User: The target is steroid delta-isomerase from Paenibacillus: MPQEQVIKAAMQQYIDRFNMDNAEQLLSMFAENATVEDPVGKTPLSGKAAIEAFYRQVMNGNTRIKLDGPIRGSHGDSGAMCLSIETKTEEKHLLIHVIEVMTFNELGQIASMKAYWGPSDME

The starting design is an 88-residue minibinder: MTTYEKIEKKVNNYKEAIKASGGEGAFPLLDMILEVVKSEKDPAEVLKKNKDKYIDEFLEFFPLISVFEMINFHLLLDDIIQLLKAAQ

Predicted starting complex, target first:
């Protein structure tokens, strides 16, 4: 189980790699059998191929993630963060407020991600 | 490629991207957007005026849409409007 500070650093690195549009570096953070559940309530995406397709659809220079406060750790393998995910252009701005909760395996890779948001969290 | 053909390709690519996620329920809305592009006198203005309505309807027909699929629908509408304006 990775230390809390390793988890927080990885979650910040996830944000940084996303915002740099470095898809290969971002995807390298995920375990081979990782899951992504977005929104929570949907059948999770499973495995690196599905997760790659998921992230590559937005990693084209037009989307950014902003951290809305400090990343929260846990007494276990998890971290949570409040994010604003938005289009980069001001002309046609869309913003979605999301809480992402991640778990990490013993290698420090992202084992799962859950995205909490609903229709009222979009502006 | 014509402007319409470029737009149709982008819409079809987006349809494929959401198909596995259960997004087929929103395909009629995407088809209606293509009809606006093809048949309206000023399609860029029609799309621009109705953008918020299309976003709300998309959520209705694709309720388990992911954050990124929602952002990409928004960007798709922006790209279509931009392509139409560039062709004027």

Model: Every gain, loss or lack of change described here, like every structure, is computed rather than measured.

User: What does the binder mutation I71L do?

Model: It is expected to enhance affinity greatly. On binder helix 4, isoleucine touches the target's T63 and I85. Leucine keeps these and also reaches E86, T87, L94 and I96, so branching farther from the backbone probably suits this largely hydrophobic strand surface. Binder N72 gains hydrogen bonds to target N60 and the V58 backbone, while binder I55, L64 and F68 give up some contact. This variant becomes the working design.

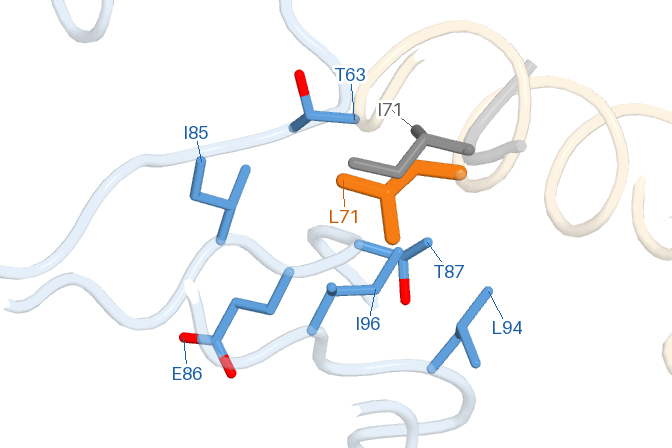
I71L, with the old side chain gray, the new one orange, and target T63, I85, E86, T87, L94 and I96 blue. Only one of the repeated predictions is pictured each time, with dashes for its possible hydrogen bonds; the description keeps to bonds found in a majority of the models.

User: What happens with K48R on that background?

Model: Predicted affinity stays about the same. Neither lysine nor arginine at this helix 3 position holds a lasting contact with the target, though binder A17 settles against target Q57. The working design is unchanged.

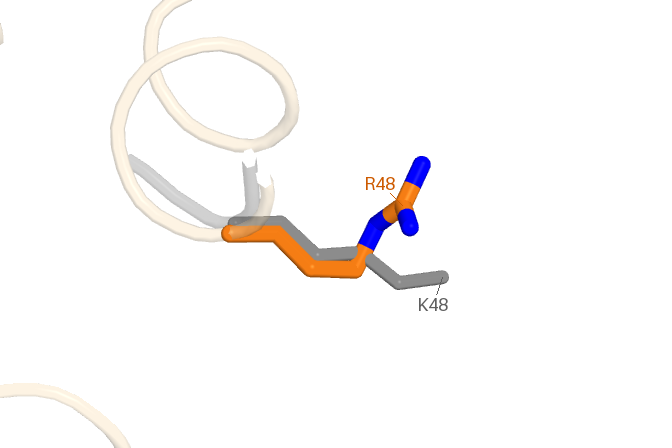
K48R, with no target residue near enough to draw.

User: How about S66F, V67I and L75A together?

Model: This step is expected to reduce affinity sharply. In the working design, loop residue S66 lies against target D38 and F54. On helix 4, V67 hydrogen-bonds through its backbone to target D38 and touches I85, I96 and W117, while L75 meets target N62, T87 and T89. The variant cannot be placed reliably, so its contacts are unknown. Crowding near D38 or the shorter side chain at 75 could be responsible, but no mutation can be singled out. None is kept.

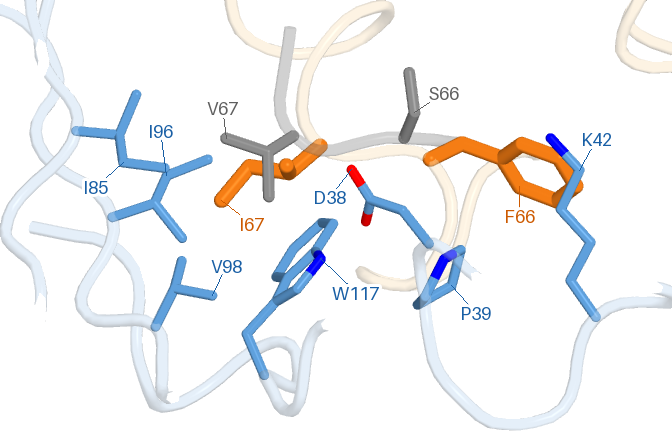
V67I and S66F laid onto the earlier design's pose, with target D38, P39, K42, I85, I96, V98 and W117.

User: And A17M?

Model: Little change in affinity is expected. Alanine on helix 1 only grazes target Q57, whereas the longer methionine rests against Q57 and V58. The added contact brings no clear benefit, and the mutation is not adopted at this step.

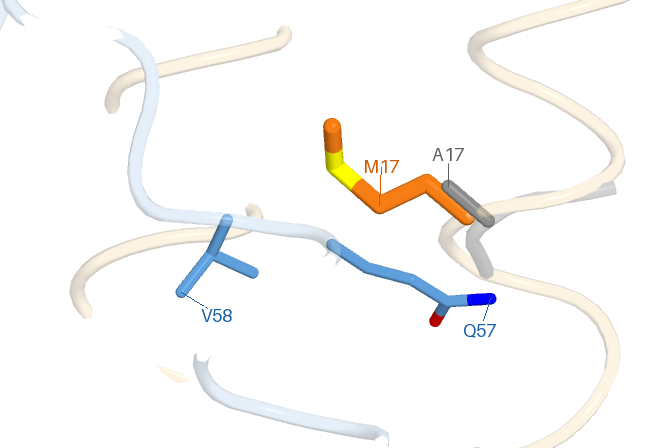
A17M beside target Q57 and V58.

User: What does S66T do?

Model: It is expected to reduce affinity greatly. Threonine touches target D38 and F54 just as serine does, but binder N72 loses its hydrogen bond to the target's V58 backbone. The extra methyl group may crowd this loop site and shift helix 4, though the contacts hardly explain so large a drop. S66 stays.

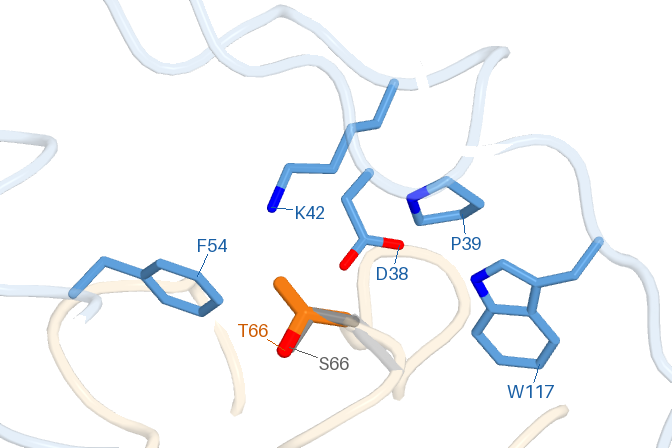
S66T among target D38, P39, K42, F54 and W117.

User: What about N72Q?

Model: Affinity is expected to be reduced. Asparagine on helix 4 hydrogen-bonds to target N60 and the V58 backbone. Glutamine instead bonds to the side chain and backbone of target Q57 and leans on V58. Its extra methylene seems to carry the amide away from better-placed partners, and N72 is retained.

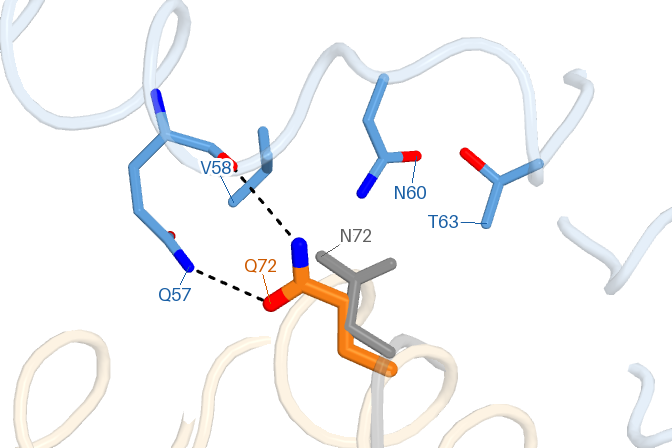
N72Q with target Q57, V58, N60 and T63.

User: How do L64M, S66H and N72H fare together?

Model: The combination is expected to reduce affinity by a wide margin. It replaces the loop residues that meet target K42, D38 and F54, along with the asparagine that bonds to target V58 and N60. No trustworthy arrangement of the complex emerges. Histidine may be too bulky at 66, in keeping with the other replacements there, but the effects cannot be separated. All are set aside.

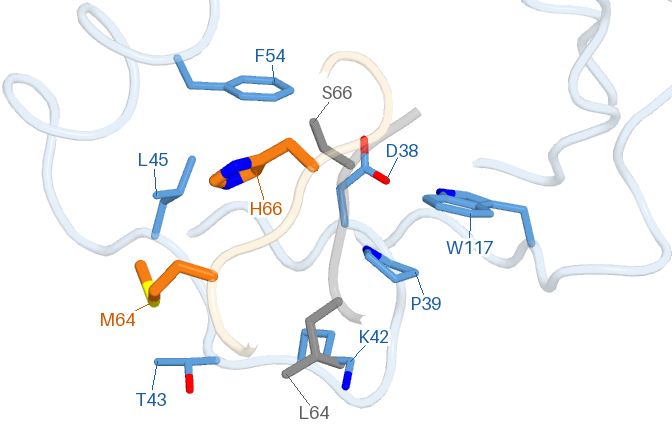
S66H and L64M with target D38, P39, K42, T43, L45, F54 and W117.

User: And L64Y by itself?

Model: Modelled affinity holds roughly level. Leucine lies against target K42, and tyrosine extends that contact to G41. This loop position appears to have room for a ring without profiting from it, so L64 remains.

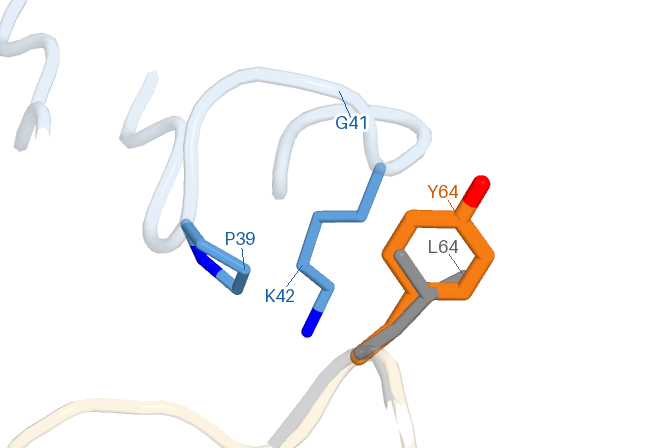
L64Y near target P39, G41 and K42.

User: What comes of combining A17M, K48R and D78G?

Model: Together they are expected to enhance affinity. M17 again meets target Q57 and V58, and R48 has no stable partner. On helix 4, D78 brushes target T89, while its glycine replacement brushes K92. That target lysine also gains a contact with binder L75, a salt bridge with D79 and a hydrogen bond with Q82. Since A17M and K48R are each neutral alone, removing the aspartate may let K92 settle among these neighbours, but D78G is not examined alone and the credit belongs to the set. All three enter the working design.

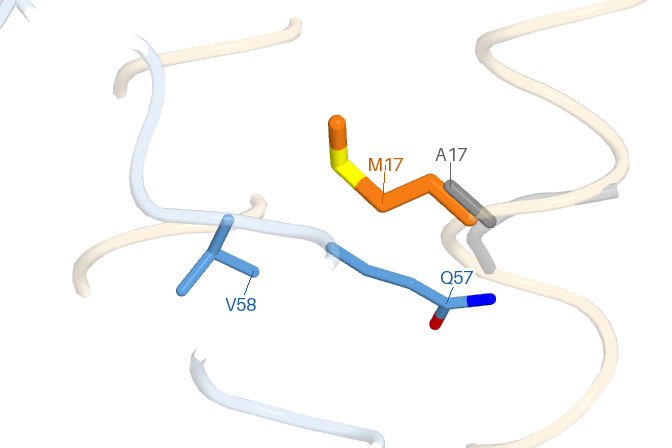
A17M with target Q57 and V58.

User: What does H74N do now?

Model: It is expected to leave affinity about where it is. Histidine on helix 4 touches target K92, H93 and L94 and hydrogen-bonds to the K92 and H93 backbones. Asparagine keeps the K92 bond and the L94 contact, and binder M70 now reaches L94 too, which may offset the losses. The working design keeps H74.

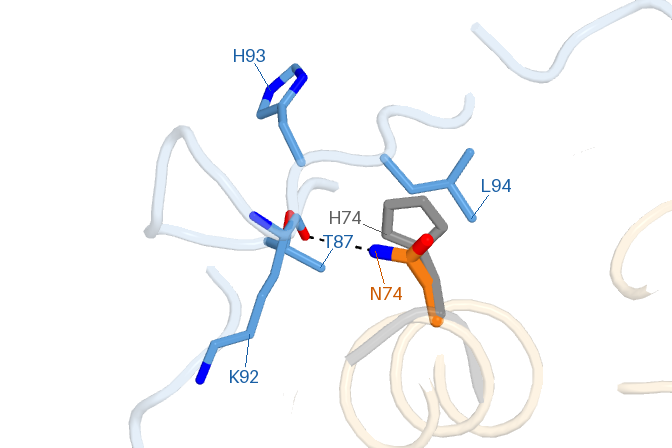
H74N alongside target T87, K92, H93 and L94.

User: How about I65L in the binder's loop?

Model: That mutation is expected to reduce affinity. Isoleucine sits against target W117, whereas leucine only skims D38, P39 and W117. Binder L59 also loses target M122, and binder N72 and H74 lose their bonds to the target backbone at V58 and K92, respectively. Isoleucine's shape may seat the loop in a way that supports both flanking helices. It stays.

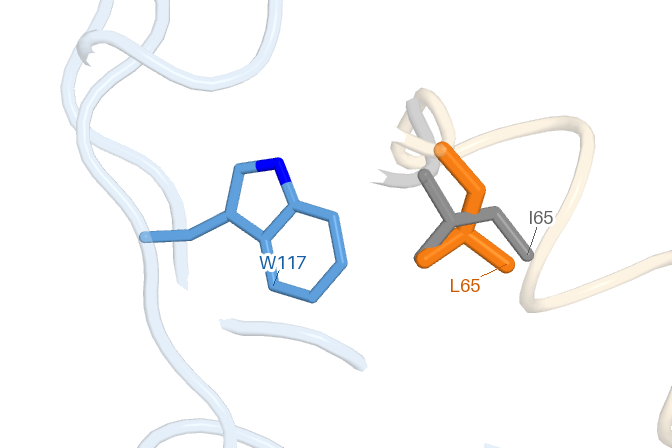
I65L next to target W117.

User: And E16S?

Model: No real shift in affinity is predicted. Glutamate and serine on helix 1 both make only glancing contact with target Q57, suggesting that the charge matters little here. Binder Q82 adds a contact with target K92, but the mutation is not carried forward.

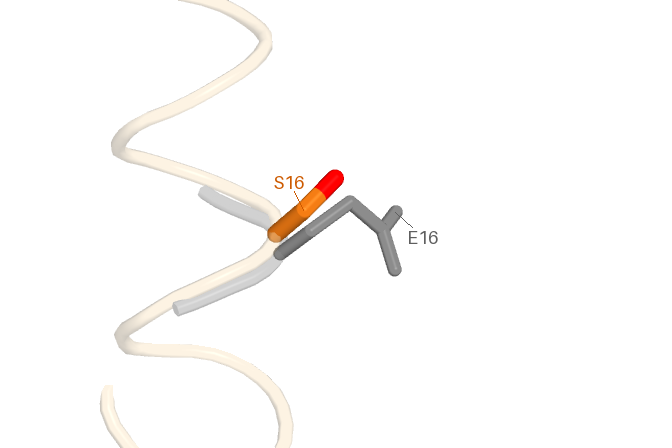
E16S, with no target residue close enough to appear.

User: What is the effect of K51I?

Model: It is expected to enhance affinity. Lysine on helix 3 has no persistent target contact, and isoleucine only lightly meets target E91 and K92. More changes around it: binder R48 reaches E91, D52 forms a salt bridge with K92, and I55 rests against K92. Meanwhile, binder L71 loses target T63, and H74 loses target H93. Replacing a positive charge with a hydrophobic group plausibly lets helix 3 approach the target's lysine. K51I joins the working design.

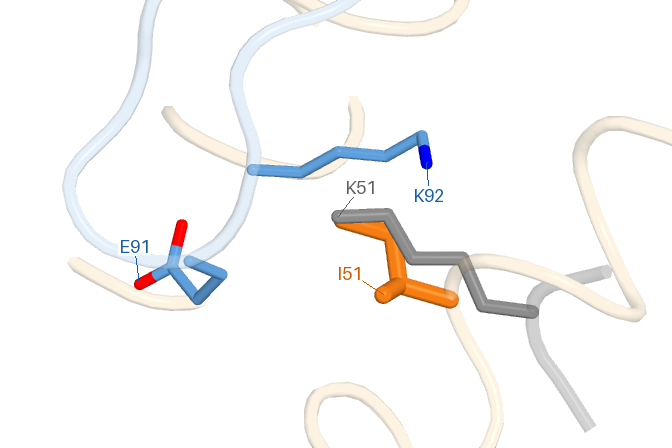
K51I facing target E91 and K92.

User: What if that position changes again, with I51L?

Model: Expected affinity is much the same. Leucine makes fuller contact with target E91 and K92, and binder Q82 gains contact with target E90, but binder R48 lets go of E91. Either hydrophobic side chain seems to serve, and I51 is retained.

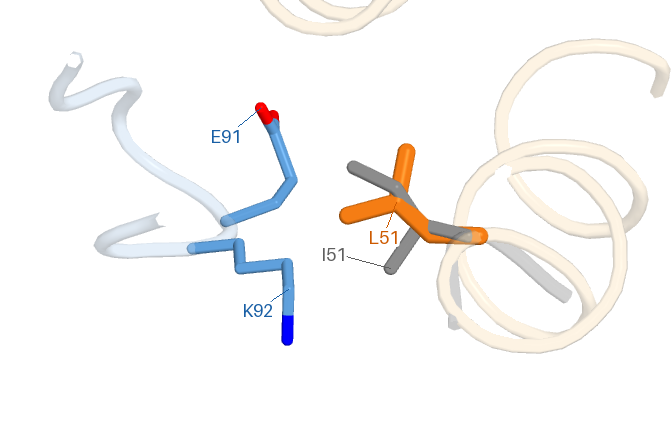
I51L facing target E91 and K92.

User: How does I81M fare?

Model: Its predicted effect on affinity is neutral. Both side chains lie against target E91 from helix 4. Binder I51 gains contact with target K92 and binder K85 forms a salt bridge with E91, while R48 loses its contact there. These changes may balance out, and I81 stays.

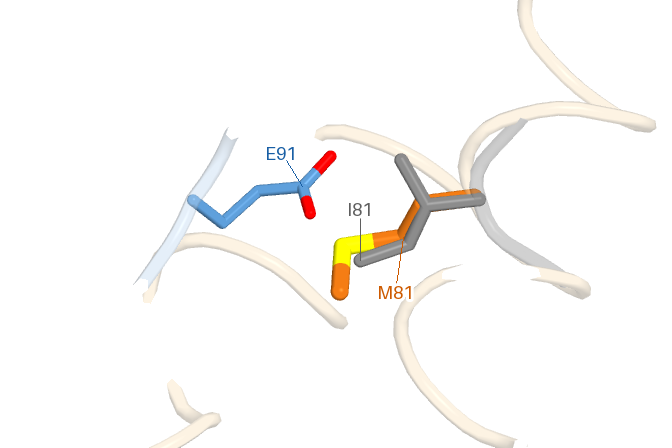
I81M beside target E91.

User: What about K85R?

Model: Affinity is expected to hold steady. Lysine, near the end of helix 4, forms a salt bridge with target E90, and arginine's broader charged group spans both E90 and E91. Such pairs often add little when water competes for them, which may apply here. K85 remains.

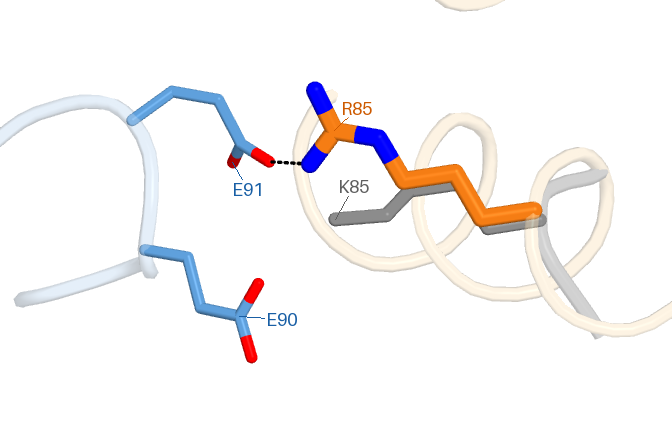
K85R with target E90 and E91.

User: What does H74N do in the current working design?

Model: Again, no appreciable change in affinity is expected. Here histidine hydrogen-bonds to target T87, T89 and the K92 backbone, and also touches K88 and L94. Asparagine drops K88 and T89 but keeps the other partners. The binder's L71 backbone gains a bond to target T87, and K85 gains a salt bridge with target E91. A smaller polar residue appears sufficient, but H74 is kept.

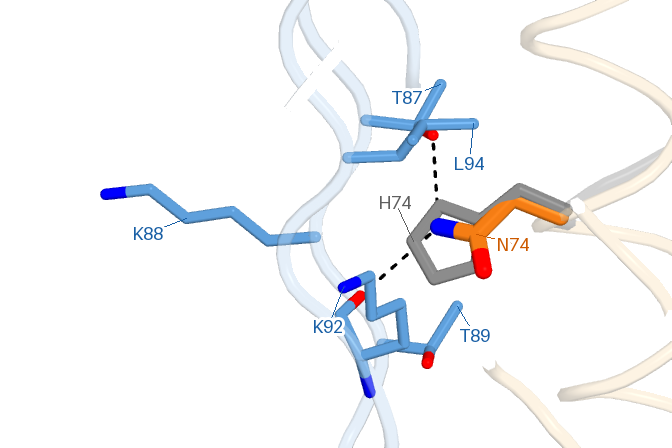
H74N among target T87, K88, T89, K92 and L94.

User: And K85Y?

Model: Computed affinity hardly moves. Tyrosine gives up the salt bridge with target E90 and finds no lasting partner, and binder E69 loses its salt bridge with target K42. This suggests that neither pair contributes much. The mutation is not adopted.

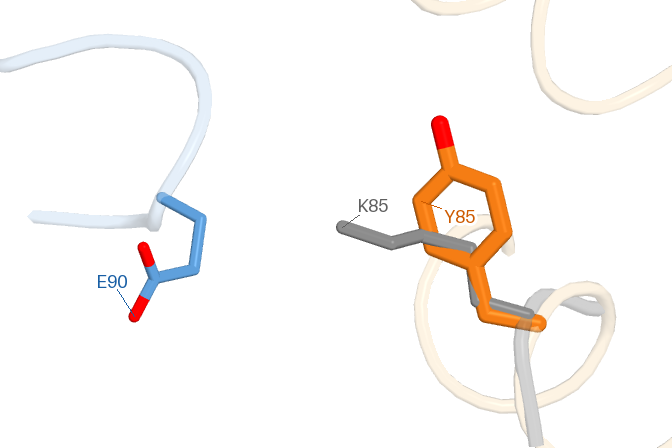
K85Y near target E90.

User: Which design comes out best overall?

Model: The one carrying A17M, K48R, K51I, I71L and D78G, which together are expected to enhance affinity greatly over the start. Its interface is predicted with confidence, and its sequence is: MTTYEKIEKKVNNYKEMIKASGGEGAFPLLDMILEVVKSEKDPAEVLRKNIDKYIDEFLEFFPLISVFEMLNFHLLLGDIIQLLKAAQ

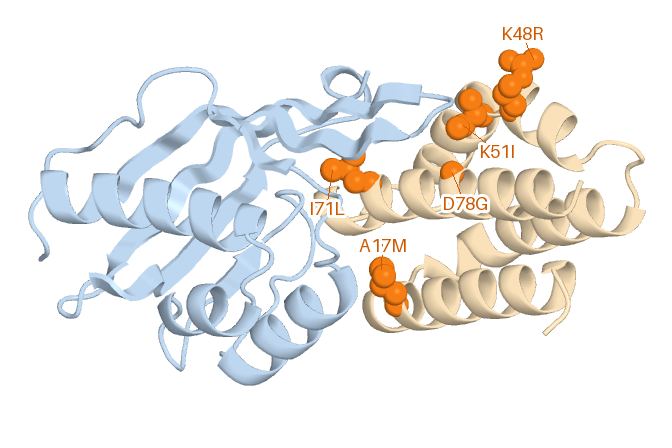
The whole final complex, with the target pale blue, the binder pale orange and side chains that differ from the start as orange spheres.

User: What does this target want from a binder?

Model: The predictions favor a hydrophobic face on helix 4, made of V67, F68, M70 and L71, against target residues including F54, I85, L94, I96 and W117. Shape matters as well as hydrophobicity: leucine is preferred at binder position 71, but isoleucine at 65. They also favor a small serine at 66 beside target D38, and asparagine at 72 to bond with target N60 and the V58 backbone.

Near target K92, they favor isoleucine or leucine over lysine at binder position 51, and accept histidine or asparagine at 74. Glycine at 78 is supported only in company with M17 and R48. Binder positions 16, 64, 81 and 85 tolerate the single mutations examined, and extra contacts there bring no clear predicted gain. The changes to avoid are added bulk at 66, a longer amide at 72 and leucine at 65.